The target is the nuclease harbi1 from Endopterygota, possibly a single domain of it.

Target sequence: MIPARNQLLSVLWLLATPDSYRSVADRFGMGKSSLSNCFMRVIEALNDIADDIIVWPTGDKLLTVKEKFRKNGGLPDVIGAIDGTDIEVKGPKEHTQFYINRKKRFNITLQAVCDSQLSFTDCFAGFAGSVGDLRVFRNSDVWHAVQENRRAFFPDQEFIIGDKAYPVLTWCIPPFRNLGNLTQAQQKFNQTLSKMRQVIERAFALLKGRWRRLKYLDMNRDDMIPFTIIACCVLHNICLDGVNDAIDDFIDEGSDDIINNNEVFQEVIIENDADGEIKRNYLVTLVS

Starting minibinder: MKKKKKFKKLFFRISPKTLPKLILIAYKITGDEEEAKEAAEEAEELFKEYFDANYDADGNERE

The two are predicted to dock like this:
Amino acid sequence: MIPARNQLLSVLWLLATPDSYRSVADRFGMGKSSLSNCFMRVIEALNDIADDIIVWPTGDKLLTVKEKFRKNGGLPDVIGAIDGTDIEVKGPKEHTQFYINRKKRFNITLQAVCDSQLSFTDCFAGFAGSVGDLRVFRNSDVWHAVQENRRAFFPDQEFIIGDKAYPVLTWCIPPFRNLGNLTQAQQKFNQTLSKMRQVIERAFALLKGRWRRLKYLDMNRDDMIPFTIIACCVLHNICLDGVNDAIDDFIDEGSDDIINNNEVFQEVIIENDADGEIKRNYLVTLVS
Amino acid sequence: MKKKKKFKKLFFRISPKTLPKLILIAYKITGDEEEAKEAAEEAEELFKEYFDANYDADGNERE
């Protein structure tokens, strides 16, 4: 049995660097197959504790998150920012020979909610990047959990803020779509949301900058890809509880200038809630 | 092709808040509380040891 410290460290090193499995295995004095086994054990261990580490804010923490978001942008009752990011992965093993020479980029989507301190409070991984943010949202665990017990997540007037791909709900508020007719108040509201949502962009940059394996996740086990993404989210939250004297360096590392936001414009399919639209219009009055 | 320094910063630091969570991870691997504690407590120092052996203060690979 490889010592526990070597199992833990080799996998952490593998996740934090772009190094090959062979290079990491050699560095830690183990065989490549042994590193693969260690990888699966550590990823499983991280996923097993995910519910203890990626936790929706309640009680006093809920109040703290609302206050910190209010200081950032001025809107009350915001408890999270939601967005998706793409994790580039190696293409499917079954490529036809007609596609061998094509540079197809394959992506797995991570949808996450973060608080005002860059910690993830919800993570959902596994959908192909081509699916689109709205469809991922409607099929996500957080969507289903809120349908079953909304007040467990949003006890009163709390809501999360999303980009324009998300529906208008009493608990999820996107900006107004720019159809050429926005009032000045609506434009200011959109600017306020954009400022407050910077936390989720920074959280994704930190995630990918610290756990650099996520910039291109080259894995033989396709079934382990979503679990590897979640494991890095767990590690992200663990590290945020620690000493963060290099956090801006990691954010810079994860902030690629060439990142394509896979913003699929879904103007045809928007299922807004009338009460959500009334709430959004009220929120406009608070920042105008 | 953009050329970058290899490895710049130690990616995590142990603290009173992070250590219990590292112990939980190591316990899932070992099933042994004492071994898990030792593994988690040694993690940062072992990382520093590997980093210093392979990289200089600017993050450039040695040799």
């Amino acid at each position: 049995m490889i010592p526990a410290r070597n199992q833990l460290l080799s996998v952490l090193w593998l996740l934090a660097t772009p190094d090959s499995y062979r290079s990491v295995a050699d560095r830690f004095g183990m065989g490549k197959s042994s590193l693969s086994n260690c990888f699966m054990r550590v990823i499983e261990a991280l996923n097993d504790i995910a519910d203890d580490i990626i936790v929706w804010p309640t009680g006093d923490k809920l109040l703290t998150v609302k206050e910190k978001f209010r200081k950032n942008g001025g809107l009350p009752d915001v408890i999270g920012a939601i967005d998706g990011t793409d994790i580039e992965v190696k293409g499917p093993k079954e490529h036809t020979q007609f596609y061998i020479n094509r540079k197809k980029r394959f992506n797995i989507t991570l949808q996450a909610v973060c608080d005002s301190q860059l910690s993830f409070t919800d993570c959902f991984a596994g959908f192909a990047g081509s699916v689109g943010d709205l469809r991922v949202f409607r099929n996500s665990d957080v969507w289903h959990a809120v349908q079953e017990n909304r007040r467990a997540f949003f006890p009163d007037q709390e809501f999360i803020i999303g980009d324009k791909a998300y529906p208008v709900l009493t608990w999820c508020i996107p900006p107004f779509r720019n159809l050429g007719n926005l009032t000045q108040a609506q434009q200011k509201f959109n600017q306020t949301l954009s400022k407050m949502r910077q936390v989720i962009e920074r959280a994704f940059a930190l995630l990918k900058g610290r756990w650099r394996r996520l910039k291109y996740l080259d894995m033989n086990r396709d079934d382990m890809i979503p679990f590897t993404i979640i494991a890095c989210c767990v590690l992200h939250n663990i590290c945020l509880d620690g000493v963060n004297d290099a956090i801006d360096d990691f954010i810079d590392e994860g902030s690629d200038d060439i990142i394509n936001n896979n913003e699929v414009f879904q103007e045809v399919i928007i299922e807004n809630d009338a009460d959500g639209e009334i709430k959004r219009n009220y929120l406009v009055t608070l920042v105008s | 092709m953009k050329k970058k320094k290899k490895f710049k910063k130690l990616f995590f630091r142990i603290s009173p808040k992070t250590l219990p969570k590292l112990i939980l991870i190591a316990y899932k691997i070992t099933g042994d509380e004492e071994e898990a504690k030792e593994a988690a407590e040694e993690a940062e120092e072992l990382f520093k040891e590997y980093f210093d052996a392979n990289y200089d203060a600017d993050g450039n690979e040695r040799e």

All structures and outcomes described here are computed, and none has been measured in an experiment.

## Trial 1: K3N + F12R + K21R

In the starting binder, K3 has no steady contact, while loop residue F12 rests on target L12 and C239. K21, in the second helix, lies against target I53 and I238 and forms a salt bridge with D241. The modelled interface deteriorates with these changes, so the starting design remains the current lead. The variant cannot be placed reliably. Putting a charge on a hydrophobic patch is a plausible cause, but no change is isolated.

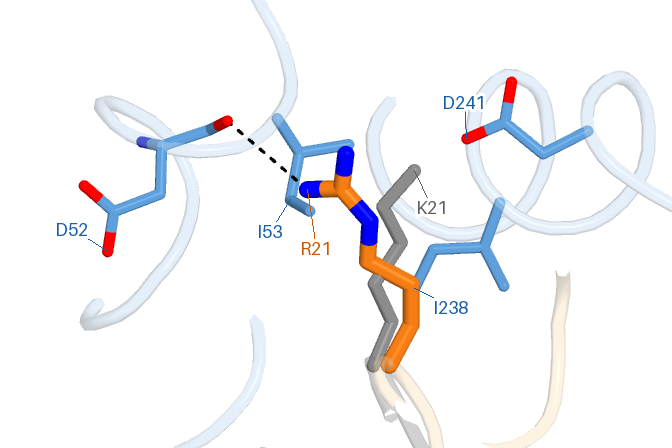
K21R near target D52, I53, I238 and D241, with the old side chain gray, the new one orange and target residues blue. Throughout, dashed lines are the polar contacts of just the one model drawn; the description keeps to bonds found in a majority of the models.

## Trial 2: F12R

Only the phenylalanine on target L12 and C239 is replaced this time. Predicted affinity is lower, and the change is dropped. No dependable pose emerges, probably because these nonpolar neighbors offer arginine nothing to offset its charge.

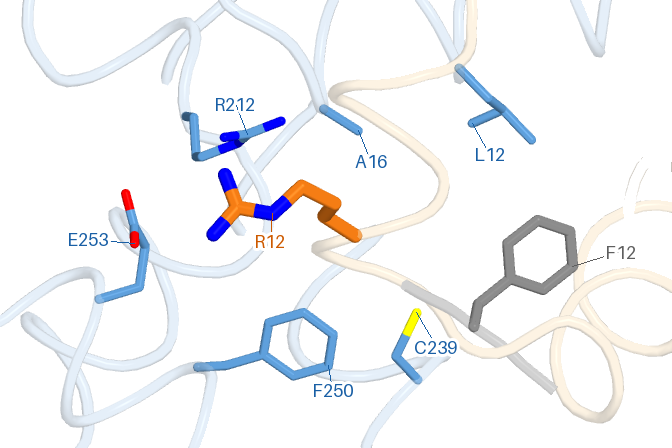
F12R overlaid on the earlier pose, near target L12, A16, R212 and C239.

## Trial 3: K6R

Binder K6, in the first helix, has no lasting contact with the target. The arginine variant scores below the current lead and is set aside. Its placement is uncertain, and the contacts do not explain why so conservative a swap hurts.

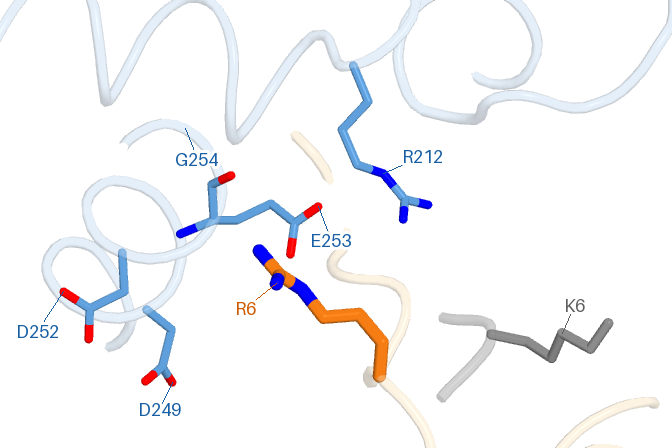
K6R overlaid on the earlier pose, near target R212, D249, D252 and E253.

## Trial 4: K9L + F12R + I23R

Binder K9 touches target A246, F12 covers L12 and C239, and I23 has no steady partner. The variant is expected to be a weaker binder and is discarded. It has no reliable pose. Since F12R is harmful alone, little can be learned about the other changes.

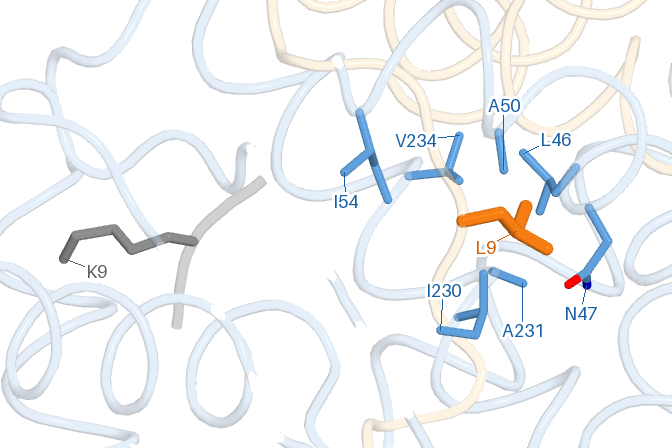
K9L overlaid on the earlier pose, with target L46, N47, I230 and V234 among the residues drawn.

## Trial 5: T18I

T18, in the binder's second helix, sits against target I238 and D241. With isoleucine, the modelled interaction gets weaker, so threonine stays. No trustworthy pose is found. Isoleucine adds bulk and removes a hydroxyl, either of which might matter beside an aspartate.

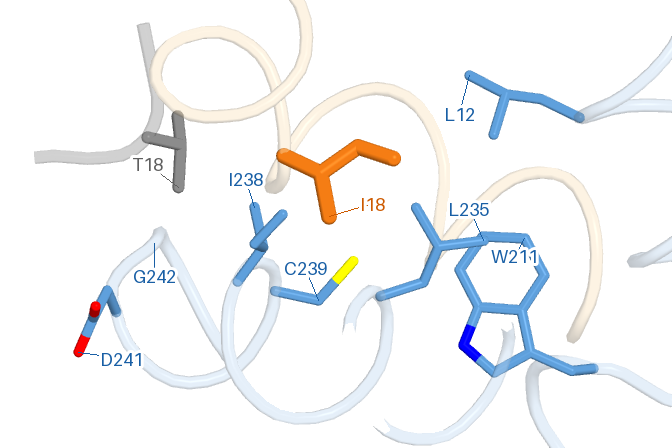
T18I overlaid on the earlier pose, near target I238, C239 and D241.

## Trial 6: T18E

The same threonine, next to target I238 and D241, now becomes glutamate. Predicted affinity falls, and the current lead is unchanged. The pose is again uncertain. Repulsion from D241 may contribute, but the loss with both nonpolar and charged replacements suggests that this pose prefers a small polar residue.

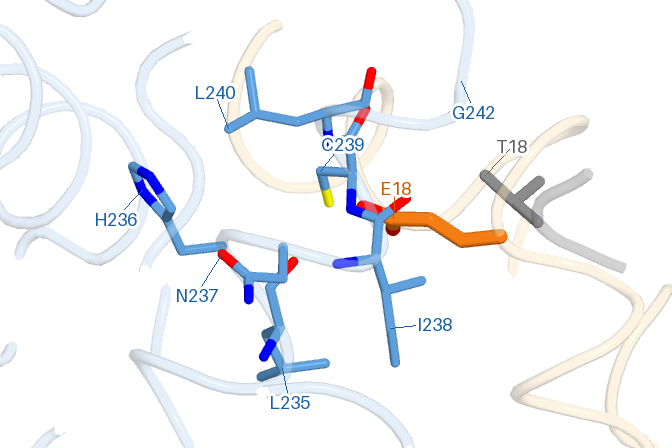
T18E overlaid on the earlier pose, near target N237, I238 and C239.

## Trial 7: L24T + A26L + A57E

Binder L24 and A26 lie in the second helix and A57 in the tail, none in steady contact with the target. The modelled interface improves, and this variant becomes the current lead. L26 reaches target A4 and L8, T24 grazes I49, and E57 stays unengaged. Binder T30, E35 and A39 lose contact with target A4. Leucine filling space against a nonpolar surface is an attractive explanation, although the credit cannot be divided.

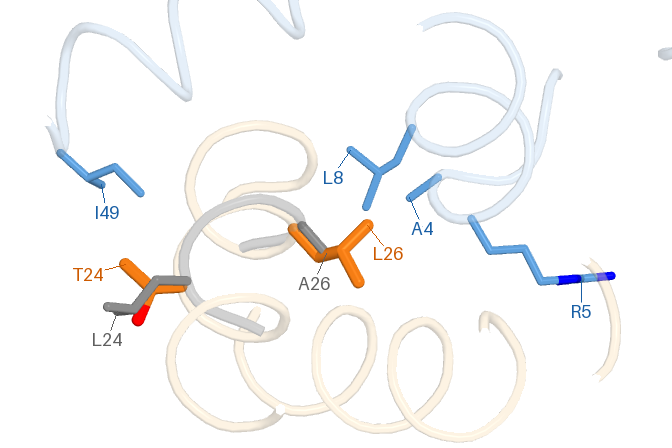
A26L and L24T beside target A4, R5, L8 and I49.

## Trial 8: A43I

A43, in the binder's third helix, only brushes target L9. The isoleucine variant is expected to be a stronger binder and is carried forward. I43 nestles against target R5 and L9, while binder I25 gains L8 and A39 regains A4. Further along the helix, L46, Y50 and N54 lose contacts with target L9, F28 and W13, respectively. The larger side chain probably fills a gap, using the hydrocarbon stretch of R5 as a packing surface.

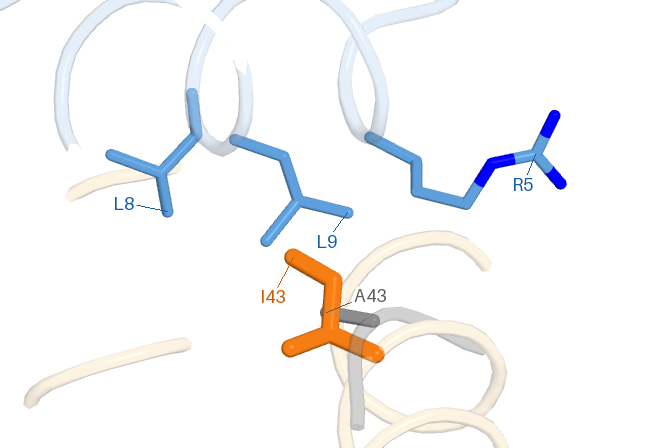
A43I beside target R5, L8 and L9.

## Trial 9: K17L + I43A + F47D

Binder K17 touches target D241, I43 contacts R5 and L9, and F47 also rests on L9. This variant scores far below the current lead and is rejected. It cannot be docked with confidence. I43A undoes the previous gain, F47D puts a charge beside a leucine, and K17L removes a positive charge near an aspartate. All could contribute.

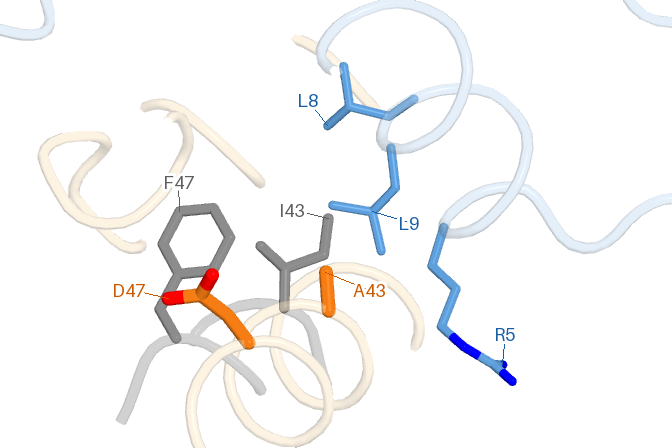
I43A and F47D beside target R5, L8 and L9.

## Trial 10: K9L + F12P + L26I

In the current lead, binder K9 forms a salt bridge with target D249, F12 no longer has a steady contact, and L26 touches A4 and L8. Predicted affinity is about the same, and the changes are not kept. L9 of the binder skims target A246 and F250, P12 meets C239 and V243, and I26 retains only L8. Binder T30 gains target A4 and F51 gains D245, while I25 loses L8. Gains and losses may cancel. Proline is perhaps tolerated because F12 has already left its original patch.

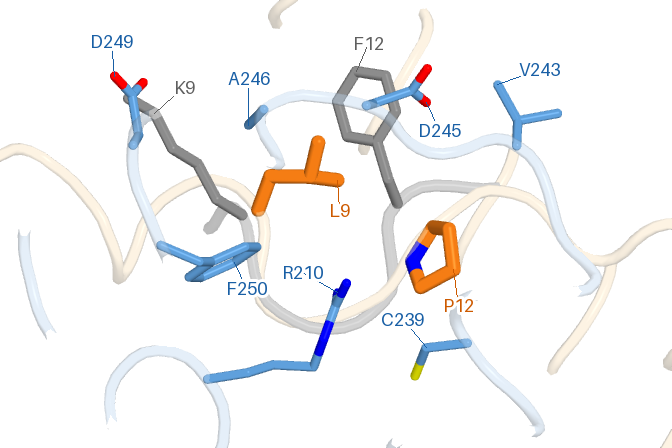
F12P and K9L near target C239, V243, A246, D249 and F250.

## Trial 11: K3N

K3, near the binder's amino terminus, has no steady target partner. The modelled interaction is essentially unchanged with asparagine, so the current lead stands. N3 finds no partner either, which likely explains the indifference.

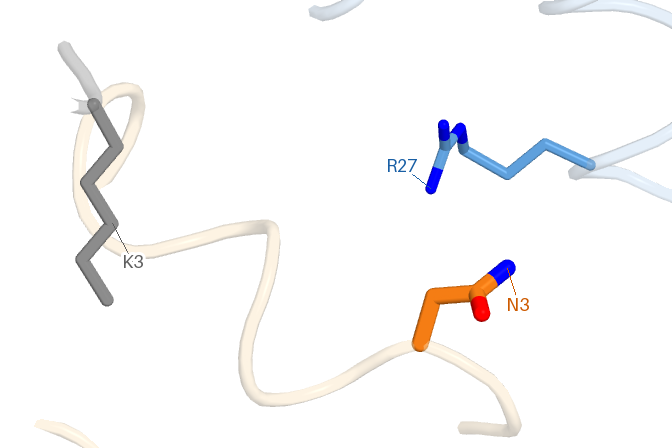
K3N with the old binder overlaid on the new pose, showing target R27.

## Trial 12: K3N + K6R + P20H

Binder K3 and K6 in the first helix and P20 in the second all lack steady contacts. Predicted affinity is higher, and the combination becomes the current lead. N3 now touches target T17 and hydrogen-bonds to D19. R6 hydrogen-bonds to the backbone of target A16 and G209, forms a salt bridge with E253, and lies against T17 and the like-charged R212. H20 makes no steady contact. Binder K4 gains target W13 and F7 gains L12, whereas the R13 salt bridge to target D245 disappears, as do the contacts of I25 with L8 and F47 with L9.

Arginine can donate hydrogen bonds in several directions, so R6 may anchor the first helix. Yet K6R alone hurt the starting design, and K3N alone was neutral. The benefit seems to depend on context, and an indirect effect of P20H remains possible.

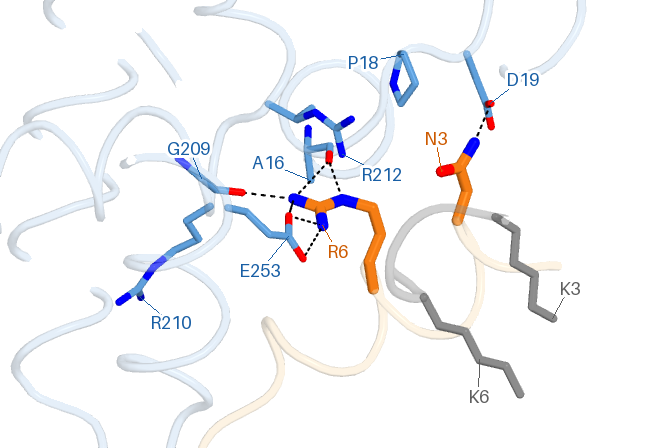
K6R and K3N near target A16, D19, G209, R212 and E253.

## Trial 13: I25D + E35D + F51E

Binder I25 rests on target L46 and I49, E35 touches A4, and F51 touches V243. The modelled interface deteriorates sharply, and none of the changes is kept. No convincing pose remains. I25D and F51E both bring carboxylates to nonpolar surfaces, where shedding water is costly. That is the likely problem, though the changes are not separated.

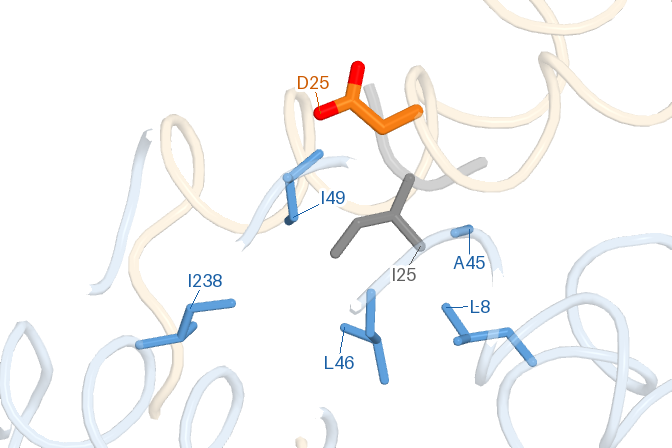
I25D beside target L8, A45, L46, I49 and I238.

## Trial 14: K4E

Binder K4 lies against target W13. The glutamate variant scores above the current lead and replaces it. E4 still touches W13, while binder M1 gains target F250 and F12 gains V243 and A246. No new salt bridge explains the result. Glutamate may steady the start of this lysine-rich helix by easing charge repulsion.

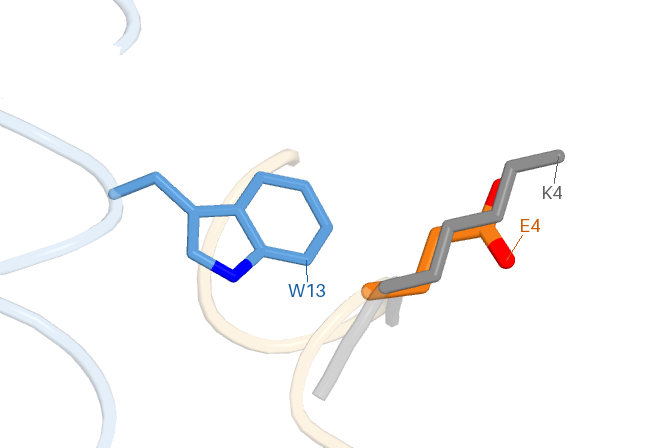
K4E beside target W13.

## The final design

The best design overall carries K3N + K4E + K6R + P20H + L24T + A26L + A43I + A57E. Its predicted affinity is far higher than that of the start, and its pose is modelled with confidence.

Final sequence: MKNEKRFKKLFFRISPKTLHKLITILYKITGDEEEAKEAAEEIEELFKEYFDANYDEDGNERE

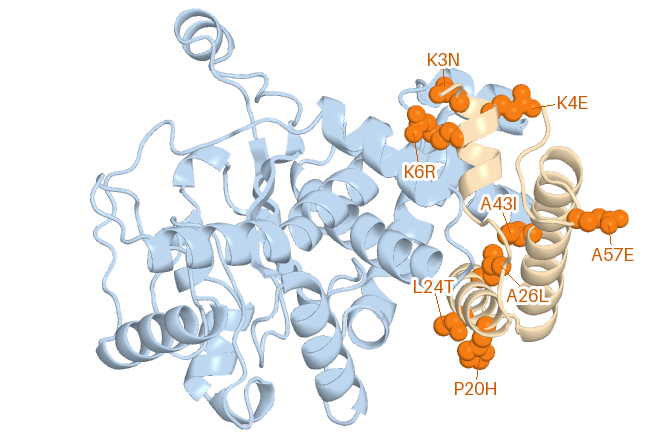
The final complex, with the target pale blue, the binder pale orange and side chains that differ from the start as orange spheres.

## What this target wants

The predictions favor broad hydrophobic coverage. Binder L26 and I43 supply aliphatic bulk around target A4, R5, L8 and L9, with I43 supported by an isolated change. Binder I25 and I29 cover target V42, L46 and I49. Binder F7 covers target L9, L12 and W13, and L10 meets A16 and W211. F11 takes over the target L12 and C239 patch first held by F12, which now lies by V243 and A246.

Around this surface, the models favor complementary polar groups. Binder R6, K9, K21 and E42 pair with target E253, D249, D241 and R5, respectively, and binder N3 hydrogen-bonds to target D19. Glutamate is preferred to lysine at binder position 4.

The predictions argue against charges on nonpolar patches, as with F12R and probably I25D, F47D and F51E. They also disfavor shrinking I43 and, at least in the starting pose, enlarging T18.